Designing a nanobody against a Bacillota RNA-binding protein

The target, an RNA-binding protein from Bacillota, or possibly one domain of it: MVGMLAAAKAGHDKDTLYIIIEETDEYVWLTDGKYRPVAKPKKKNKKHIQIWKKENEALKELRQKLEAKESVRDEEIKRTIKLIKSSQVEE

The starting nanobody, numbered sequentially along its chain: QLQLVESGGGLVQAGGSMRLSCAASGTSDYIANGWHRQAPGKQRELVAKIIDDEPDYDDSVKGRFTISRDNTKNTVYLQMNSLKVEDTAVYYCAARYTGPYYSYYWGQGTQVTVSS

In silico complex, binder last:
Amino acid sequence: MVGMLAAAKAGHDKDTLYIIIEETDEYVWLTDGKYRPVAKPKKKNKKHIQIWKKENEALKELRQKLEAKESVRDEEIKRTIKLIKSSQVEE
Amino acid sequence: QLQLVESGGGLVQAGGSMRLSCAASGTSDYIANGWHRQAPGKQRELVAKIIDDEPDYDDSVKGRFTISRDNTKNTVYLQMNSLKVEDTAVYYCAARYTGPYYSYYWGQGTQVTVSS
């Protein structure tokens, strides 16, 4: 699930978009590059997130870097989420 | 400067046990949190990781290996029980950067050889 786009199902951050940067059997660690930067990701149980299957070129590149454990900055994450949101508004 | 000090590798008979340890020192900017291994002719693969006290294991080692961490020493441990010949590999410590970007640093590796 690392590098996938996810939304919180409930809580104060319901419907907020994140990217998964770490995963265990039960949990994911979420970042948006802004309010939850890569240095302080939000830990959530997988039961409390909804995976979004939407793709763009920025998200594919970011996922490849995360899967290869290559360096990724908050700015890349923030930009990727912004581009996804802009695409949704057009639709 | 970051130093990863790996110890505990070597030769062991099948069915035996071995404990690896890896201490991260020289800076507080990294957290030692995982082990990967690479057998000859294969890609490096995850063995175990531990993130915020949540362990995760490759299926091939579940029930046999236990990862743990001493946060005060920035040290990660891998207890390997019921070792198999298939566990023979170079085992690499992994440490995660805690600063403003996602990054990992790798130890130099320690050989684990399991003989029949």
């Amino acid at each position: 699930m690392v590098g996938m786009l996810a939304a919180a199902k409930a809580g104060h951050d319901k419907d907020t978009l994140y990217i998964i940067i770490e995963e265990t059997d039960e949990y994911v660690w979420l970042t948006d590059g802004k309010y939850r930067p890569v240095a302080k990701p939000k830990k959530k149980n997988k039961k409390h997130i909804q995976i979004w299957k939407k793709e763009n070129e920025a998200l594919k590149e970011l996922r490849q870097k995360l899967e290869a454990k290559e360096s990724v900055r908050d700015e890349e994450i923030k930009r990727t989420i912004k581009l996804i949101k802009s695409s949704q508004v057009e639709e | 400067q970051l130093q990863l000090v790996e110890s505990g590798g070597g030769l062991v008979q099948a069915g035996g046990s071995m404990r690896l340890s890896c201490a991260a020192s020289g800076t507080s900017d990294y957290i030692a949190n995982g082990w990967h291994r690479q057998a000859p002719g294969k890609q490096r693969e995850l063995v175990a990781k531990i993130i915020d006290d949540e362990p995760d294991y490759d299926d091939s080692v579940k029930g046999r290996f236990t990862i743990s961490r001493d946060n005060t020493k920035n040290t990660v441990y891998l207890q390997m029980n019921s070792l198999k010949v298939e566990d023979t590999a170079v085992y690499y410590c992994a440490a995660r950067y805690t600063g403003p970007y996602y990054s990992y640093y790798w130890g130099q590796g320690t050989q684990v050889t399991v003989s029949s």

Every structure and binding outcome here comes from computation, not experiment.

What does D52N do, given that the binder's D52 in CDR2 rests against target W29 and hydrogen-bonds to it? The design comes out behind the starting nanobody in the prediction. The amide keeps the shape and drops the charge, but the model cannot place the binder reliably, so the cause is unclear.

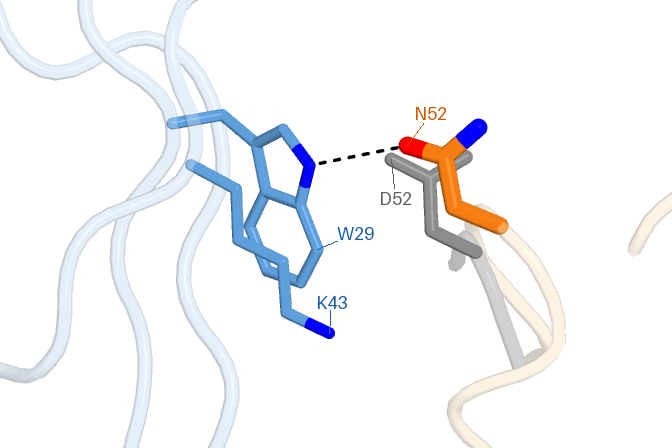
D52N beside target W29 and K43, with the old side chain gray, the new one orange and target residues blue. In every panel, a dashed line is a polar contact in that particular model; the text counts only contacts that most of the models share.

What about E54V, where the binder's glutamate lies against target T24, Y27 and W29 and forms a salt bridge with K43? By the model it is more likely to bind, and it becomes the incumbent. Valine loses K43 but keeps the other contacts, suggesting that covering this partly aromatic patch matters more than pairing charges.

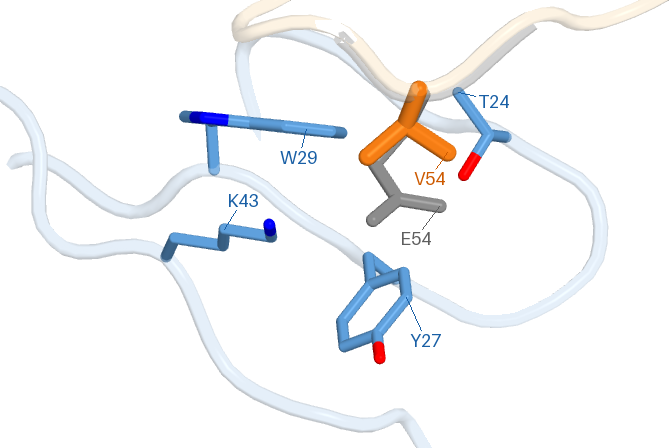
E54V with target T24, Y27, W29 and K43.

How does I51L+P55R+Y101L fare, when the binder's I51 meets target E22 and W29, P55 grazes T24, and Y101 in CDR3 leans on R73? It comes out ahead in the prediction, and all three mutations are kept. L51 makes the same contacts, R55 has no steady partner, and L101 spans target S71, V72 and R73. The binder's Y102 also reaches target V38, and its S103 hydrogen-bonds to S71. CDR3 may sit better, though no single mutation can be credited.

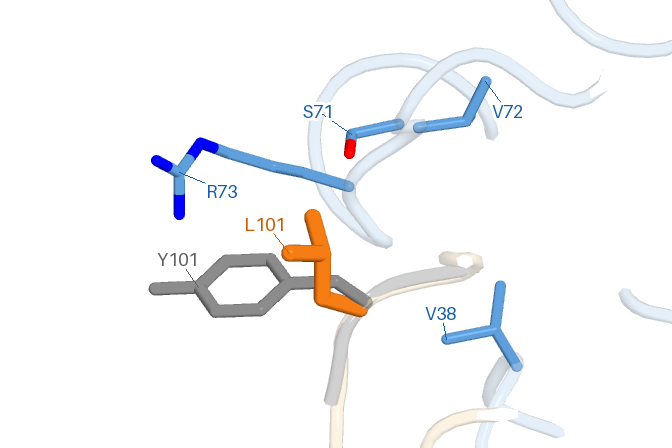
Y101L with target V38, S71, V72 and R73.

And K49N+V54E+D56R? The binder's K49 pairs with target E22 and bonds to the E23 backbone, V54 covers the aromatic patch, and D56 touches T24 and bonds to the backbone of the similarly charged D25. This design is far more likely to bind, by the model, and takes over as incumbent. N49 keeps the backbone bond, E54 regains K43 despite nearby target E26, and R56 lies along E23, T24 and D25, forming a salt bridge with E23. The binder's R55 gains a backbone bond to D25, while D52 loses its hydrogen bond to W29. Reversing a charge beside this acidic stretch plausibly helps, but D56R is not tested alone.

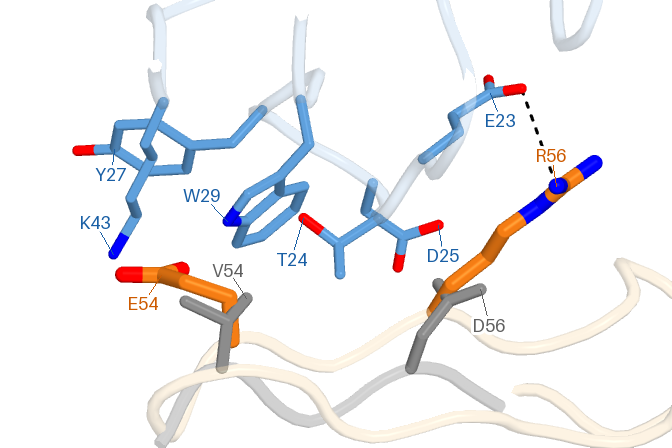
V54E and D56R with target E23, T24, D25, Y27, W29 and K43.

What follows from L101H, at a binder leucine that now touches target S71 and R73? The prediction puts it behind the incumbent. Histidine retains only R73, so the leucine may fit this loop more fully.

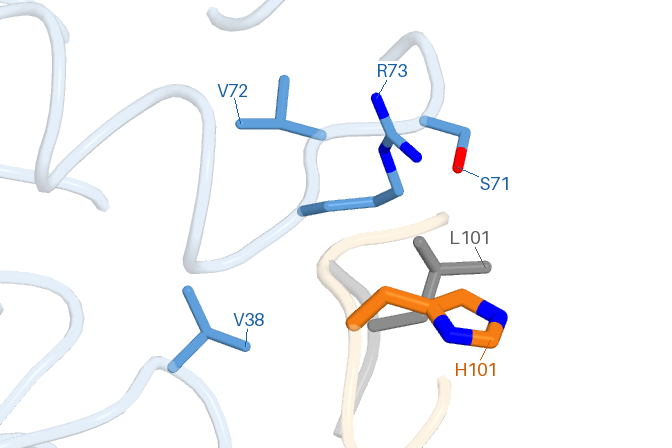
L101H with target V38, S71, V72 and R73.

How does the model treat R96H, when this CDR3 arginine forms a salt bridge with target E22 and bonds to the V38 backbone? Predicted binding becomes far less likely. H96 has no steady contact, and the binder's Y102 loses V38. Histidine is probably too short, and too seldom charged, to take over either job.

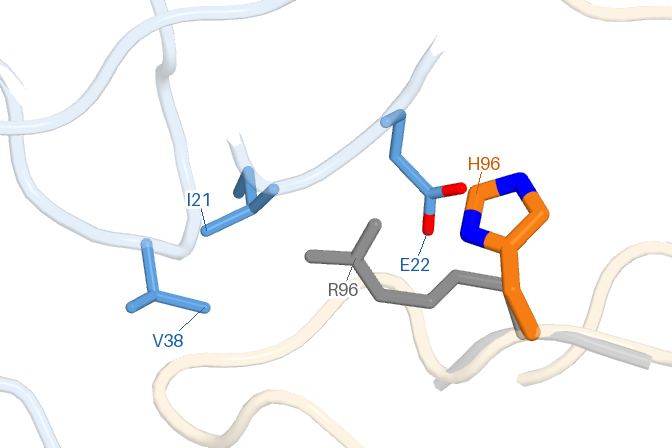
R96H with target I21, E22 and V38.

What happens with R55T+R56D+S103G, where the binder's R55 bonds to the target D25 backbone, R56 pairs with E23, and S103 bonds to S71? It falls far behind in the prediction, with no dependable placement. Returning an acid to the acidic stretch and removing the serine hydroxyl could both contribute.

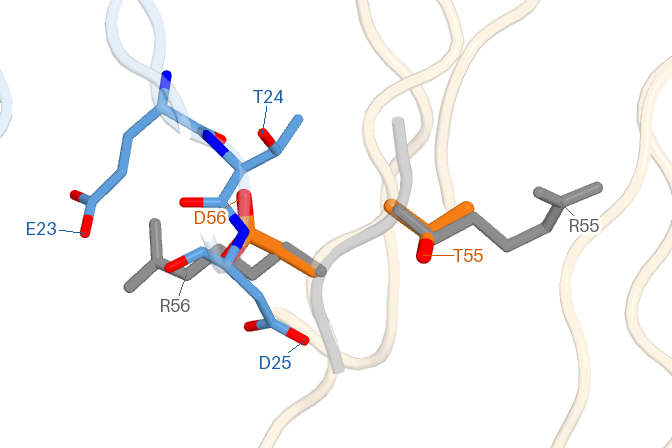
R56D and R55T laid onto the incumbent's pose, near target E23, T24 and D25.

What of Y57L+G99S+Y102F? The binder's Y57 skims target D25 and G99 skims V38 and A39, while Y102 nestles among I21, V38, L66, K69 and V72, bonding backbone to backbone with V72. The model rates this design far less likely to bind. L57 and S99 make little contact, and F102 keeps the backbone bond but trades packing against K69 and V72 for E22. The binder's R96 loses both its interactions, which may explain much of the drop.

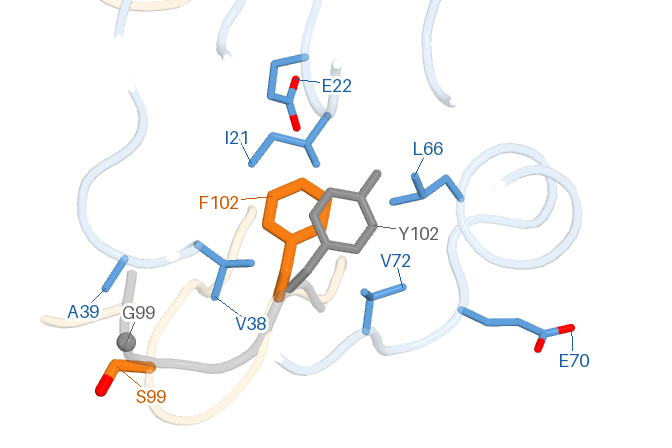
Y102F and G99S with target I21, E22, V38, A39, L66 and V72.

Where does N49K+E54D+R55T land, given that the binder's N49 and R55 bond to the target backbone and E54 spans the aromatic patch and K43? It lands behind the incumbent in the prediction. K49 pairs with target E22 but sits near the positive K69, D54 keeps K43 but loses W29, and T55 preserves the backbone bond. Charge repulsion and the shorter acid are both possible costs.

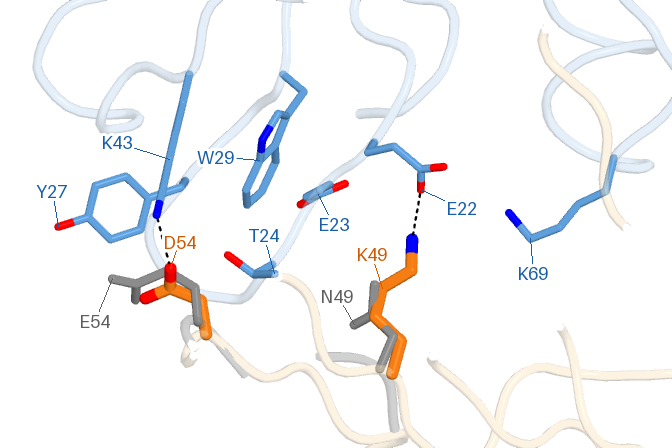
E54D and N49K with target E22, E23, T24, Y27, W29, K43 and K69.

What does G99L change, at a binder glycine that only brushes target V38 and A39? By the model, binding is far less likely. Leucine scarcely reaches A39, and although new contacts appear nearby, the binder's R96 loses its bond to V38 and Y102 loses K69. The loop may need glycine's small size or backbone freedom.

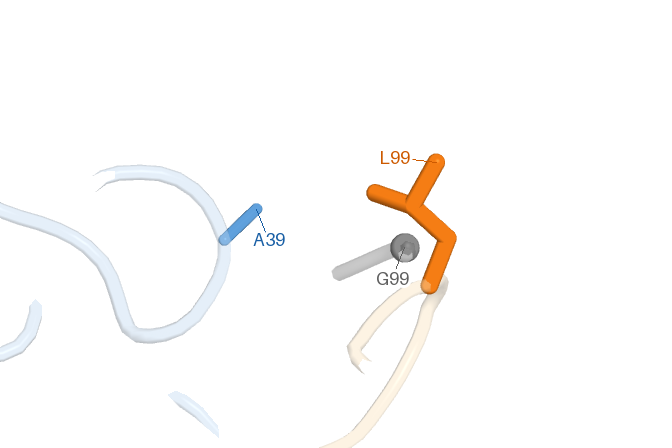
G99L with target A39.

How about L51I+E54D+L101D, when the binder's L51 touches target E22, T24 and W29, E54 covers the aromatic patch, and L101 meets S71 and R73? It trails the incumbent in the prediction. I51 keeps the same partners, but the binder's D54 and D52 both lose W29, D101 makes only glancing contact, and R96 loses its bond to V38. Thinner packing in both loops is a likely reason.

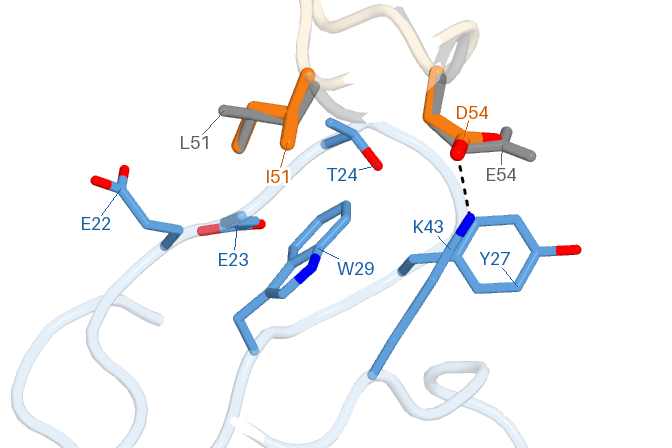
E54D and L51I with target E22, E23, T24, Y27, W29 and K43.

What comes of R55L+Y102H+S103D, where the binder's R55 and S103 bond to target D25 and S71, and Y102 fills the largely nonpolar site around L66? The design comes out far behind in the prediction. Both bonds survive, and H102 adds hydrogen bonds to target I21 and E22 but loses L66 and K69. The binder's N49 also lets go of E23. The new polar bonds apparently do not repay these losses.

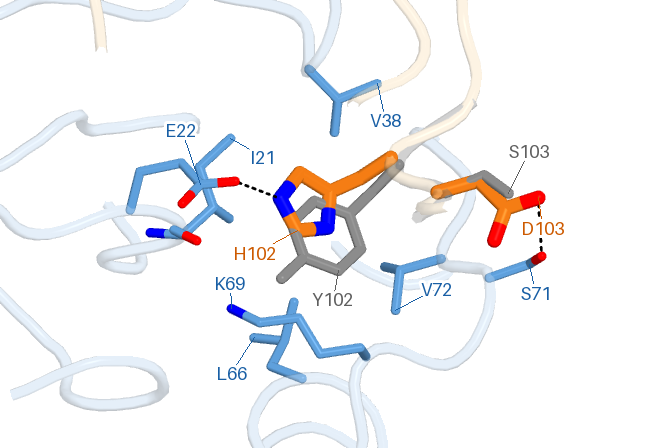
Y102H and S103D with target I21, E22, V38, L66, K69, S71 and V72.

How does N49D+R56Y+Y102R compare, replacing two binder residues that hold target E23 along with the tyrosine in the nonpolar site? The model finds it far less likely to bind and settles on no reliable arrangement. An acid near E23, a lost salt bridge and a charge among nonpolar residues are all suspects.

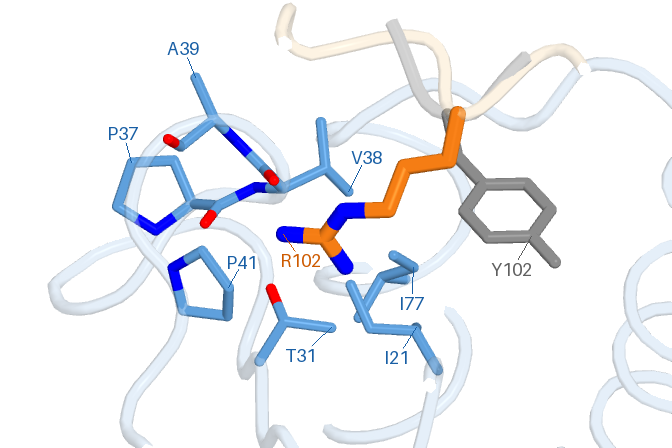
Y102R laid onto the incumbent's pose, with target I21, T31, P37, V38, A39, P41 and I77.

And N49Y+T98L+Y102N, where the binder's N49 bonds to target E23, T98 grazes A39, and Y102 occupies that same site? This one ends far behind in the prediction, without a trustworthy pose. Asparagine may be too small and polar to replace the ring, but the three effects cannot be separated.

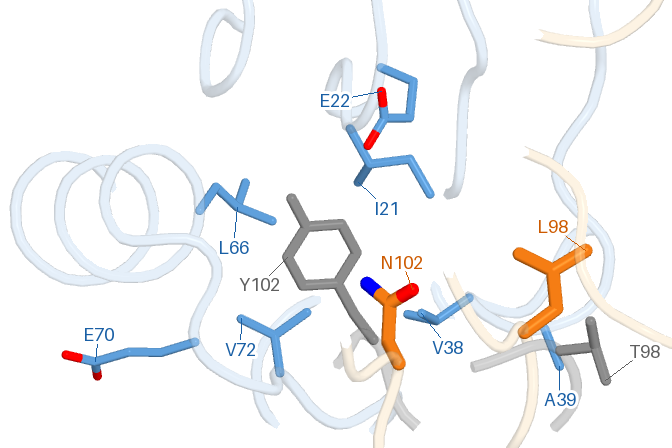
Y102N and T98L with target I21, E22, V38, A39, L66 and V72.

What does Y102L do alone, exchanging the binder ring that touches target I21, V38, L66, K69 and V72? It is less likely to bind, by the model. Leucine keeps I21, V38 and V72, including the backbone bond, but misses L66 and K69. It seems to supply suitable nonpolar character without enough reach.

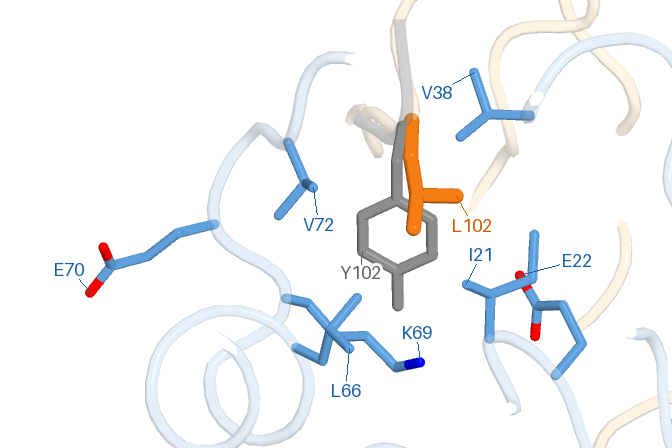
Y102L with target I21, E22, V38, L66, K69, E70 and V72.

What is the effect of Y57R+R96A+Y104V, when the binder's Y57 skims target D25, R96 holds E22 and V38, and Y104 bonds to E22 and rests on K69? The prediction places it far behind, and its contacts cannot be read with confidence. Neither alanine nor valine has a side chain that can bond to E22, a likely cost.

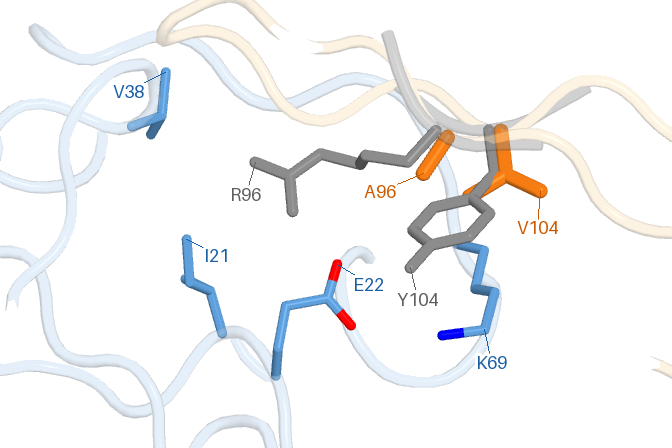
Y104V and R96A laid onto the incumbent's pose, with target I21, E22, V38 and K69.

How does R55H+R56N+P100L do, given that the binder's R55 bonds to target D25, R56 pairs with E23, and P100 lightly touches V38, A39 and D74? It is far less likely to bind in the model, which yields no firm placement. Less positive charge beside the acidic stretch, or a CDR3 loosened by losing proline, could be responsible.

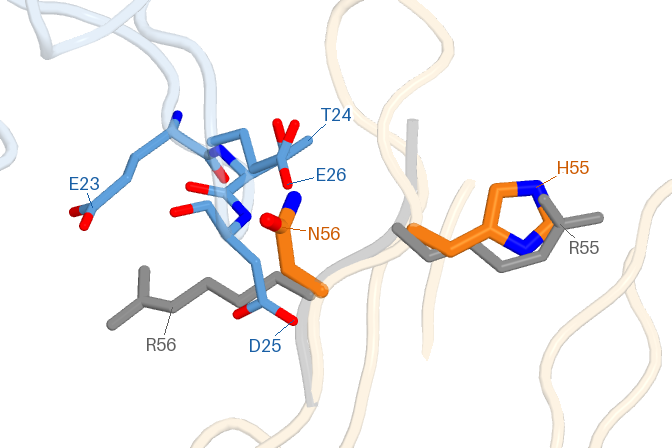
R56N and R55H laid onto the incumbent's pose, with target E23, T24, D25 and E26.

The best design overall carries K49N+I51L+P55R+D56R+Y101L, with position 54 back at its original glutamate. It comes out far ahead of the start in the prediction, with a confidently modelled interface.

Its sequence: QLQLVESGGGLVQAGGSMRLSCAASGTSDYIANGWHRQAPGKQRELVANILDDERRYDDSVKGRFTISRDNTKNTVYLQMNSLKVEDTAVYYCAARYTGPLYSYYWGQGTQVTVSS

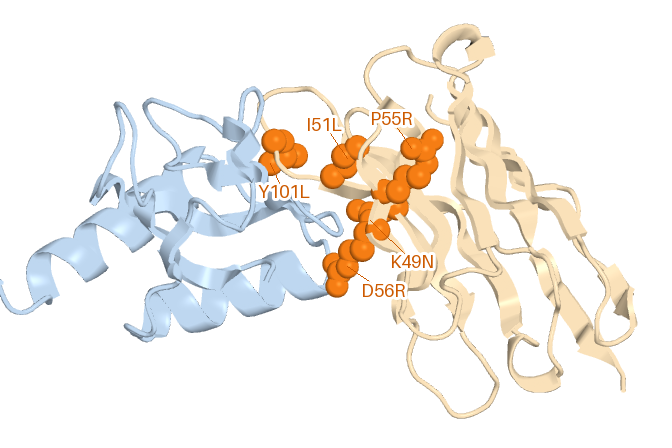
The final complex, with the target pale blue, the binder pale orange and side chains that differ from the start as orange spheres.

What does this target want from a binder? In CDR3, the predictions favor arginine at 96 to hold target E22 and the V38 backbone, and tyrosine at 102 to reach across I21, V38, L66, K69 and V72. They also favor glycine at 99 and leucine at 101, with the hydroxyls of S103 and Y104 available to target S71 and E22.

In CDR2, they favor keeping D52 against target W29, and a residue at 54 that covers both Y27 and W29, as valine and glutamate do. A neutral amide at 49, leucine at 51 and arginine at 56 appear to suit the target's acidic stretch from E22 to D25, though that evidence comes from combined mutations. The predictions argue against shortening the binder's side chains at 96 or 102 or adding bulk at 99, and more tentatively against aspartate at 54, 56 or 101.